Q: The target is a Colicin D immunity protein domain-containing protein from Pseudomonadota.

Target sequence: MSAIDKYILLITQFVAGDVTEVQFETSYLRMFKSESMVLSEETYDVLNELFICVDAYCSDPHLRDEEDLDDLELLESAKEALKKLV

Starting nanobody, numbered sequentially along the chain: QVQLQESGGGLVQAGGSLRLSCTTSGLNSSIIVISWFRQAPGEEREFVGAIILKIGITDYADSVKGRFTISRDNAKNTFYLQMNSLKTEDTAVYYCAALDIDYSGSRRGYRYWGQGTQVTVSS

Structure prediction before any mutation:
């Protein structure tokens, strides 16, 4: 499975409702930080934009500040990324 | 208009197999995922599996991984859920649903749903 296919699958797992927001956050951060990025500049820009959103995600509304994303914002960011990748 | 219709449900013994069909019409480019969900009495609707239409990659919930397989027959506009090694815990109404990436309404963007088909697994 190609690197891009691994990202498409992970993002789909979240968008489709297979995994939770926290599961997606953990997996996405791990994958983006640990992989050699043999990707086009276009694809990398999409994945990096999503990484910024995932990194800003905060699941606890009591700990979340104005710069953090909530569950819905994370889902919409993931959908936007998926639309650009497929 | 996008329409989905499930069929193929029924009664089967534990350890048996059953194939569900989701016949589709009117799919458009904004429909990027077809998914299967199930709902047992008194429980919330549960994700079962999905197929990404453009590239054919499939995803499955851990509880069904290795036992269930999604496939498609483009000539018949039909998606299948092959269910093997069935357990009594698989008893539920099964739904197929279409994710419209441009739809921001409820249900995570699953805009279109079938009516459901009952699967009952007896011991």

A: All structures and binding outcomes here are computed predictions, not assay results.

Q: In the first round, is the nanobody with I57L and L99F worth synthesizing for tighter binding?

A: No, it is predicted to bind worse than the start. In CDR2, L57 keeps target L9 but trades D5 for M1. In CDR3, the larger F99 reaches target A16 as well as V15, while framework F47 loses target A16 and G17. The ring may gain its contact at a neighbor's expense, though neither edit is isolated.

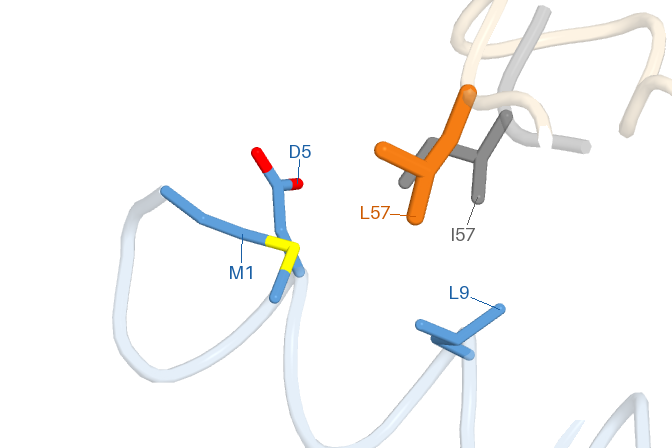
I57L is shown with target M1, D5 and L9, with the old side chain gray, the new one orange and target residues blue. Only one of the repeated predictions is pictured each time, with dashes for its possible hydrogen bonds; the text follows the consensus of the predictions, so the two can differ.

Q: What do L99F and Y110I do to the interaction?

A: They loosen it greatly in the prediction. F99 again spans target V15 and A16. Binder Y110 rests against target A16 and hydrogen-bonds to its backbone, whereas isoleucine, with neither ring nor hydroxyl, finds no lasting contact. That loss plausibly contributes.

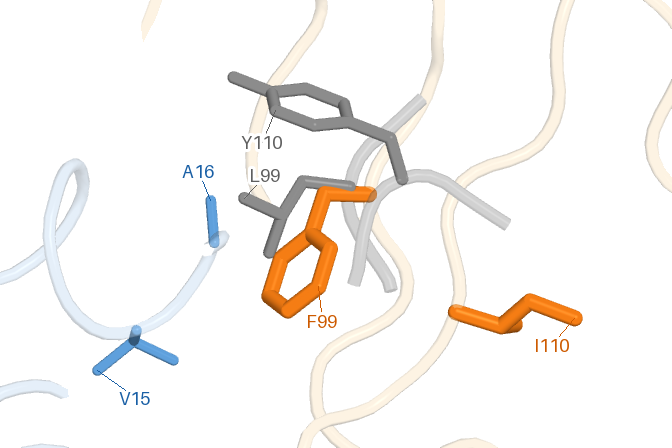
L99F and Y110I appear with target V15 and A16, the old binder overlaid on the new pose.

Q: Is the I32P, Y103W variant a stronger binder?

A: No, it is predicted to be weaker. In CDR1, I32 makes a hydrophobic contact with target L82, but the compact proline only grazes V86. Binder position 103 merely brushes target K79 with either ring, so tryptophan seems to offer little in return.

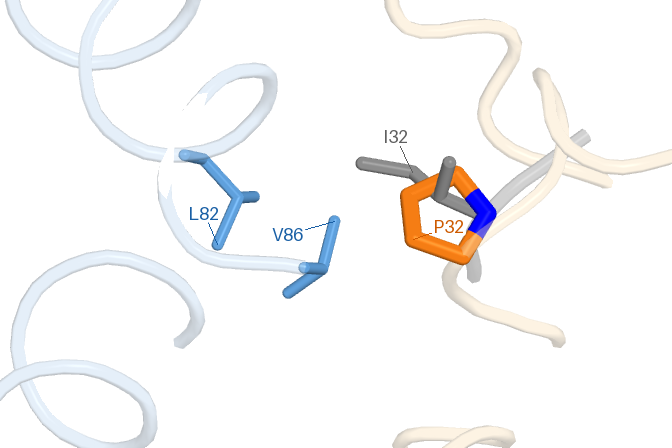
I32P is shown with target L82 and V86.

Q: Would T58V with Y110E be worth making?

A: No, expect worse binding. V58 gives up a faint contact with target L9, and E110 loses both the packing and the hydrogen bond at target A16. The nanobody shifts, and its F47 leaves target A16, G17 and D18. A carboxylate may be unwelcome at this patch beside an aspartate.

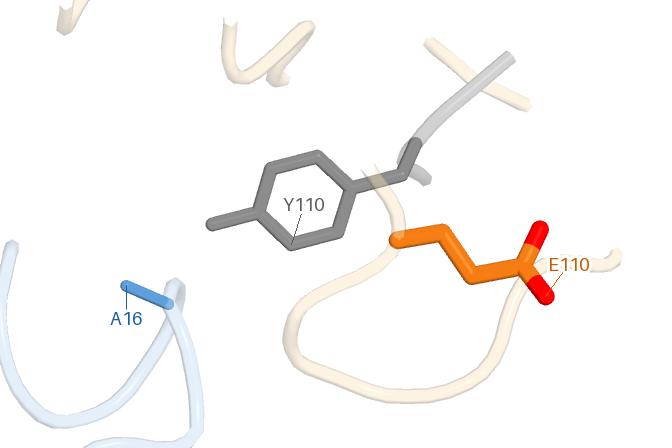
Y110E is shown with target A16.

Q: How do I55V, D59S and I101L affect the interaction?

A: The modelled interaction holds about level. The shorter V55 only skims target I8, while L101 keeps target K79 and K83. S59 loses a hydrogen bond to target Q13 but also removes a negative charge near target D18. Those effects may offset each other, though the pose moves too.

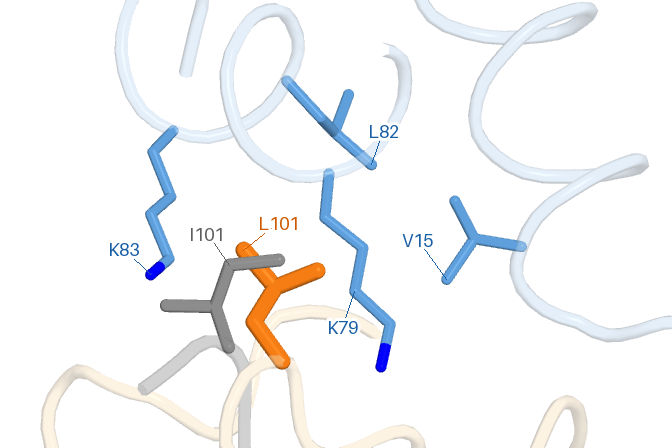
I101L appears with target V15, K79, L82 and K83.

Q: Does I101L with Y110N make a stronger binder?

A: No, a far weaker one is predicted. L101 still lies against target K79 and K83, but N110 loses target A16 and the pose changes. Asparagine can form hydrogen bonds, yet it probably lacks tyrosine's reach and packing surface.

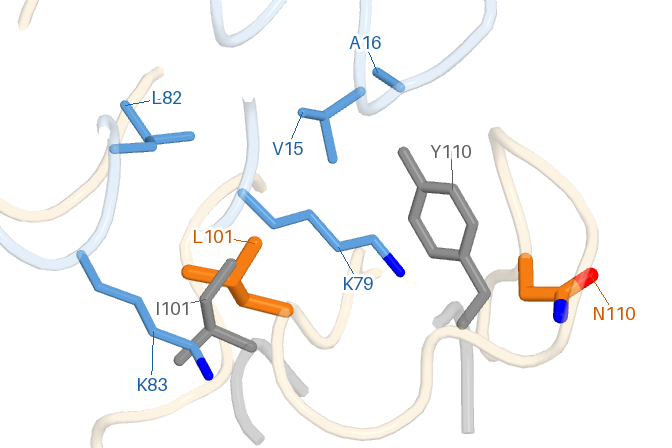
I101L and Y110N appear with target V15, A16, K79, L82 and K83.

Q: Is the I57L, R107K variant worth synthesizing?

A: Yes, it is predicted to bind more tightly than the start and becomes the running best. L57 keeps target D5 and L9 and adds I8, a hydrophobic partner suited to leucine. K107 grazes target L75, where arginine has no stable contact. Binder L99 and R108 gain packing on target A16 and F14 respectively, although binder F47 loses its patch. Since I57L also appears in the unfavorable first round, its partner edit seems to matter.

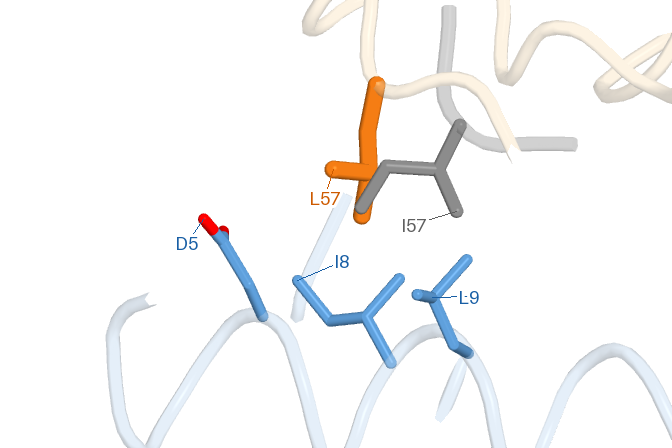
I57L is shown with target D5, I8 and L9.

Q: On that new background, what do L57F and G109V do?

A: They sharply loosen the predicted interaction. F57 keeps target L9 but exchanges D5 and I8 for M1. Binder G109 makes a backbone-to-backbone hydrogen bond with target V15, which valine loses. Glycine's small size or flexibility may be what permits that close approach.

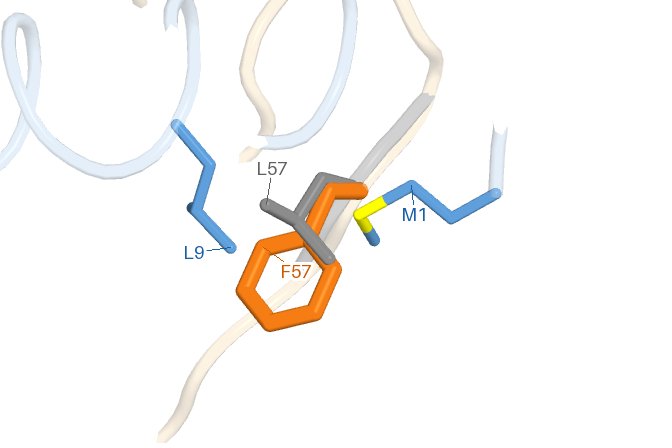
L57F appears with target M1 and L9, the old binder overlaid on the new pose.

Q: Is G109L with Y110F any stronger?

A: No, it is computed to be much weaker than the running best. F110 still packs against target A16, but binder L109 loses the backbone bond to target V15. That points toward the missing glycine, although the missing tyrosine hydroxyl could also matter.

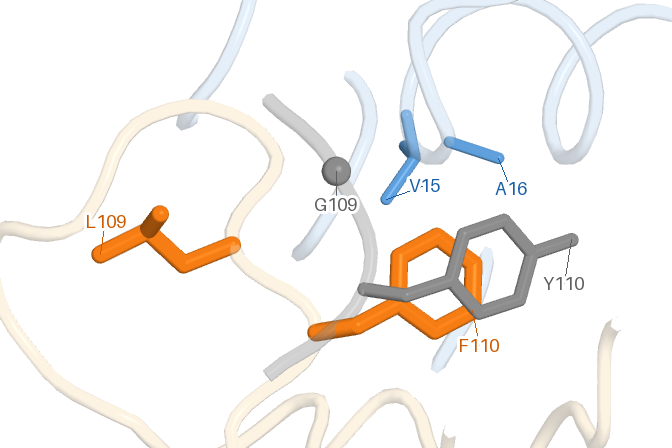
G109L and Y110F are shown with target V15 and A16.

Q: Should I make L57F with S106A if I want tighter binding?

A: No, it is expected to bind far worse. F57 retains target D5 and L9 but loses I8, and A106 only brushes target L72 and L75. A rigid ring may fit the helix less well than leucine, but these small contact changes do not explain so large a drop.

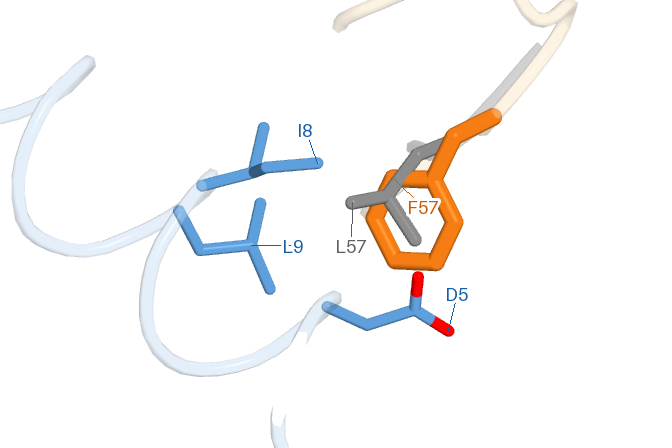
L57F is shown with target D5, I8 and L9.

Q: What happens to the interaction with V33I and D59K?

A: It is predicted to loosen greatly. Beforehand, binder V33 lightly touches target T12, and binder D59 lies against target L9. The variant cannot be placed reliably on the target, so contacts cannot tell us whether added bulk or reversed charge is responsible.

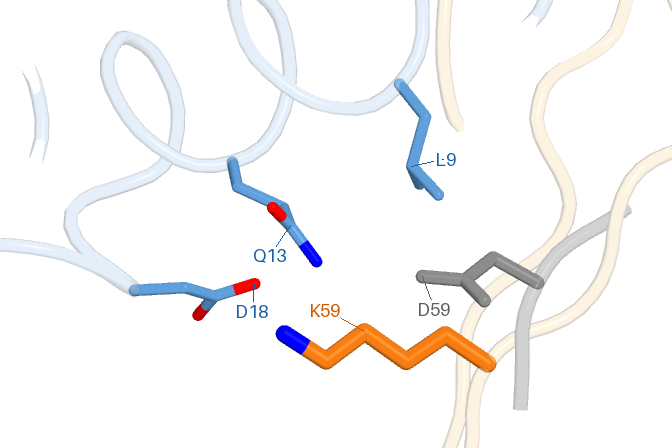
D59K is shown with target L9, Q13 and D18.

Q: Does the I32V, L57Y variant bind more strongly?

A: No, much more weakly by prediction. The shorter V32 hardly reaches target L82, and Y57 swaps target D5 and I8 for M1. Binder G109 and Y110 also lose their holds on target V15 and A16. An aromatic at 57 again accompanies a large loss, though never as a lone edit.

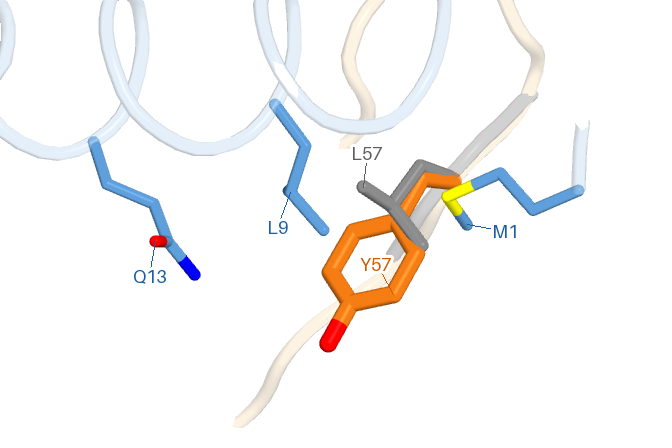
L57Y appears with target M1, L9 and Q13, the old binder overlaid on the new pose.

Q: Is L53I with G105P worth making?

A: Yes, binding is predicted to improve, and both edits enter the running best. Binder position 53 has no persistent contact before or after. P105 skims target L72, L75, E76 and K79, where glycine holds nothing. Backbone hydrogen bonds to target K79 now come from binder S104 and K107 instead of Y103. Proline may shape CDR3 favorably, but an indirect effect of L53I remains possible.

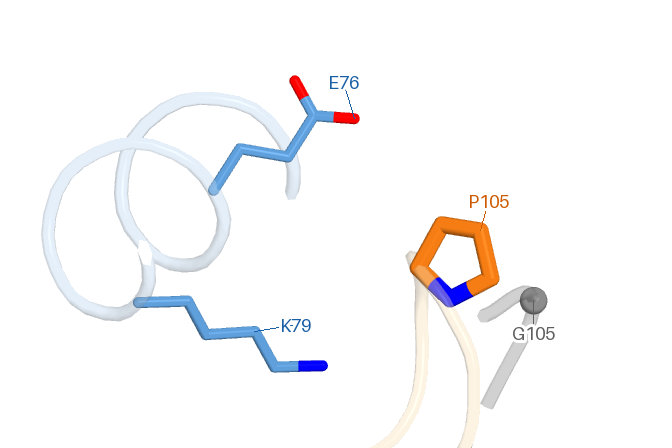
G105P is shown with target E76 and K79.

Q: What do I32Y, D59L and P105E do to the interaction?

A: They tighten it in the prediction, giving a new running best. Y32 lies against target K83 and V86 instead of L82. L59 extends from target L9 to T12 and Q13, offering that helix a nonpolar surface and removing an acid near target D18. E105 loses proline's light contacts, so those appear dispensable here. Binder F47 also regains target A16 and D18, while binder L57 loses target I8. No single edit can take the credit.

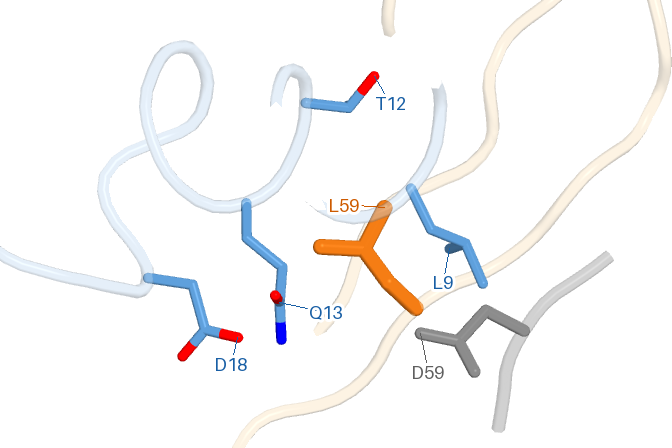
D59L is shown with target L9, T12, Q13 and D18.

Q: Is the L57G, R108Q variant a stronger binder?

A: No, it is predicted to bind about as well, so the running best stays. G57 loses target D5 and barely reaches L9. Q108 loses packing on target G17 but keeps hydrogen bonds to the F14 backbone and K79, and adds one to the V15 backbone. Hydrogen bonding may matter more than charge at 108, and leucine's packing at 57 is either dispensable here or compensated.

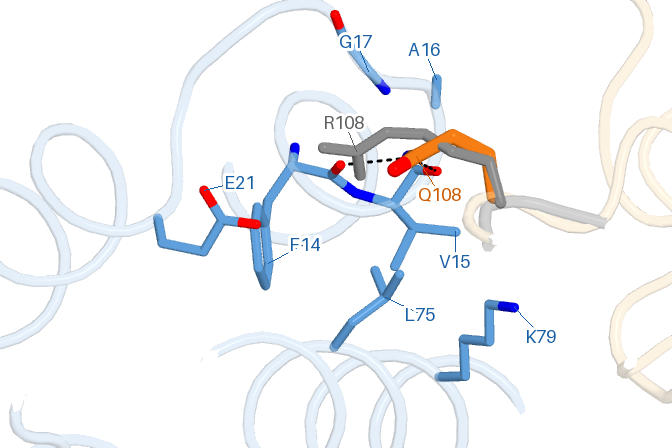
R108Q appears with target F14, V15, A16, G17, E21, L75 and K79.

Q: Would Y32Q, T58I and G109D be worth synthesizing together?

A: No, far worse binding is predicted. Q32 only grazes target L82, K83 and V86, lacking the ring's packing, while I58 remains at the fringe of target L9. D109 loses glycine's faint contact with target K79, and neighboring binder R108 loses its backbone bond to that lysine. Both the lost ring and a disturbed CDR3 could contribute.

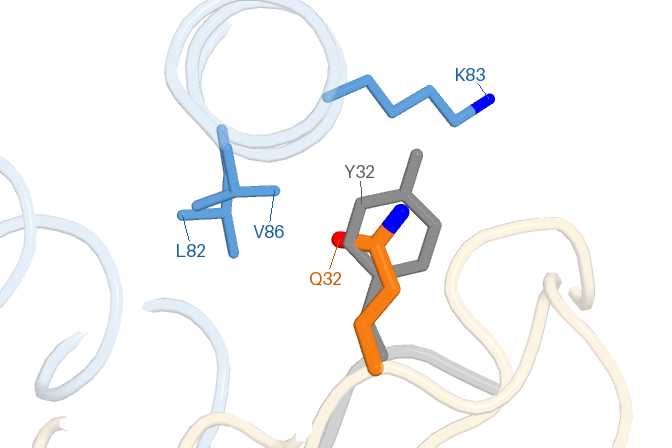
Y32Q is shown with target L82, K83 and V86.

Q: Which design is best overall?

A: It is the one from round fourteen, carrying I32Y, L53I, I57L, D59L, G105E and R107K relative to the start. Its predicted binding is far better than the start's, and its interface is modelled with confidence.

Final sequence: QVQLQESGGGLVQAGGSLRLSCTTSGLNSSIYVISWFRQAPGEEREFVGAIIIKIGLTLYADSVKGRFTISRDNAKNTFYLQMNSLKTEDTAVYYCAALDIDYSESKRGYRYWGQGTQVTVSS

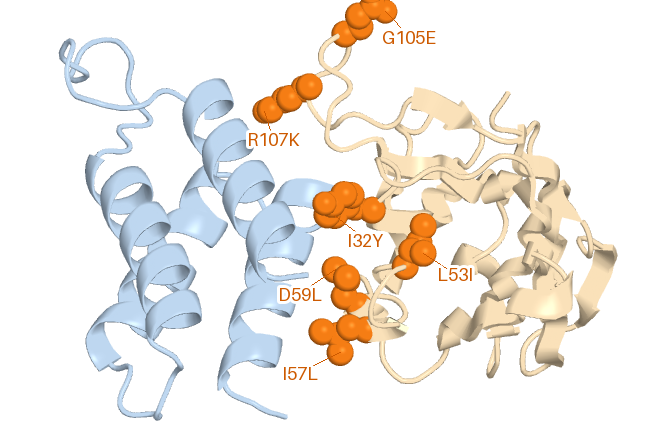
The whole final complex shows the target in pale blue and the binder in pale orange, with side chains that differ from the start as orange spheres.

Q: What does this target want from a binder?

A: The predictions favor aliphatic side chains at binder positions 52, 55, 57 and 59, along the target helix from D5 to Q13. Binder L99 covers target V15, and F47 covers target A16 through D18. Near the target's C-terminus, binder Y32 packs against K83 and V86, binder I101 lies against K79 and K83, and binder D102 forms a salt bridge with K83.

In CDR3, they also favor a hydrogen-bond donor such as arginine or glutamine at 108, glycine at 109, and tyrosine at 110, a stretch that engages the target backbone from F14 to A16. They argue against replacing binder G109 or Y110, against aromatics at 57 or phenylalanine at 99, and against proline, valine or glutamine at 32. Because every round combines edits, these preferences are inferences rather than isolated effects.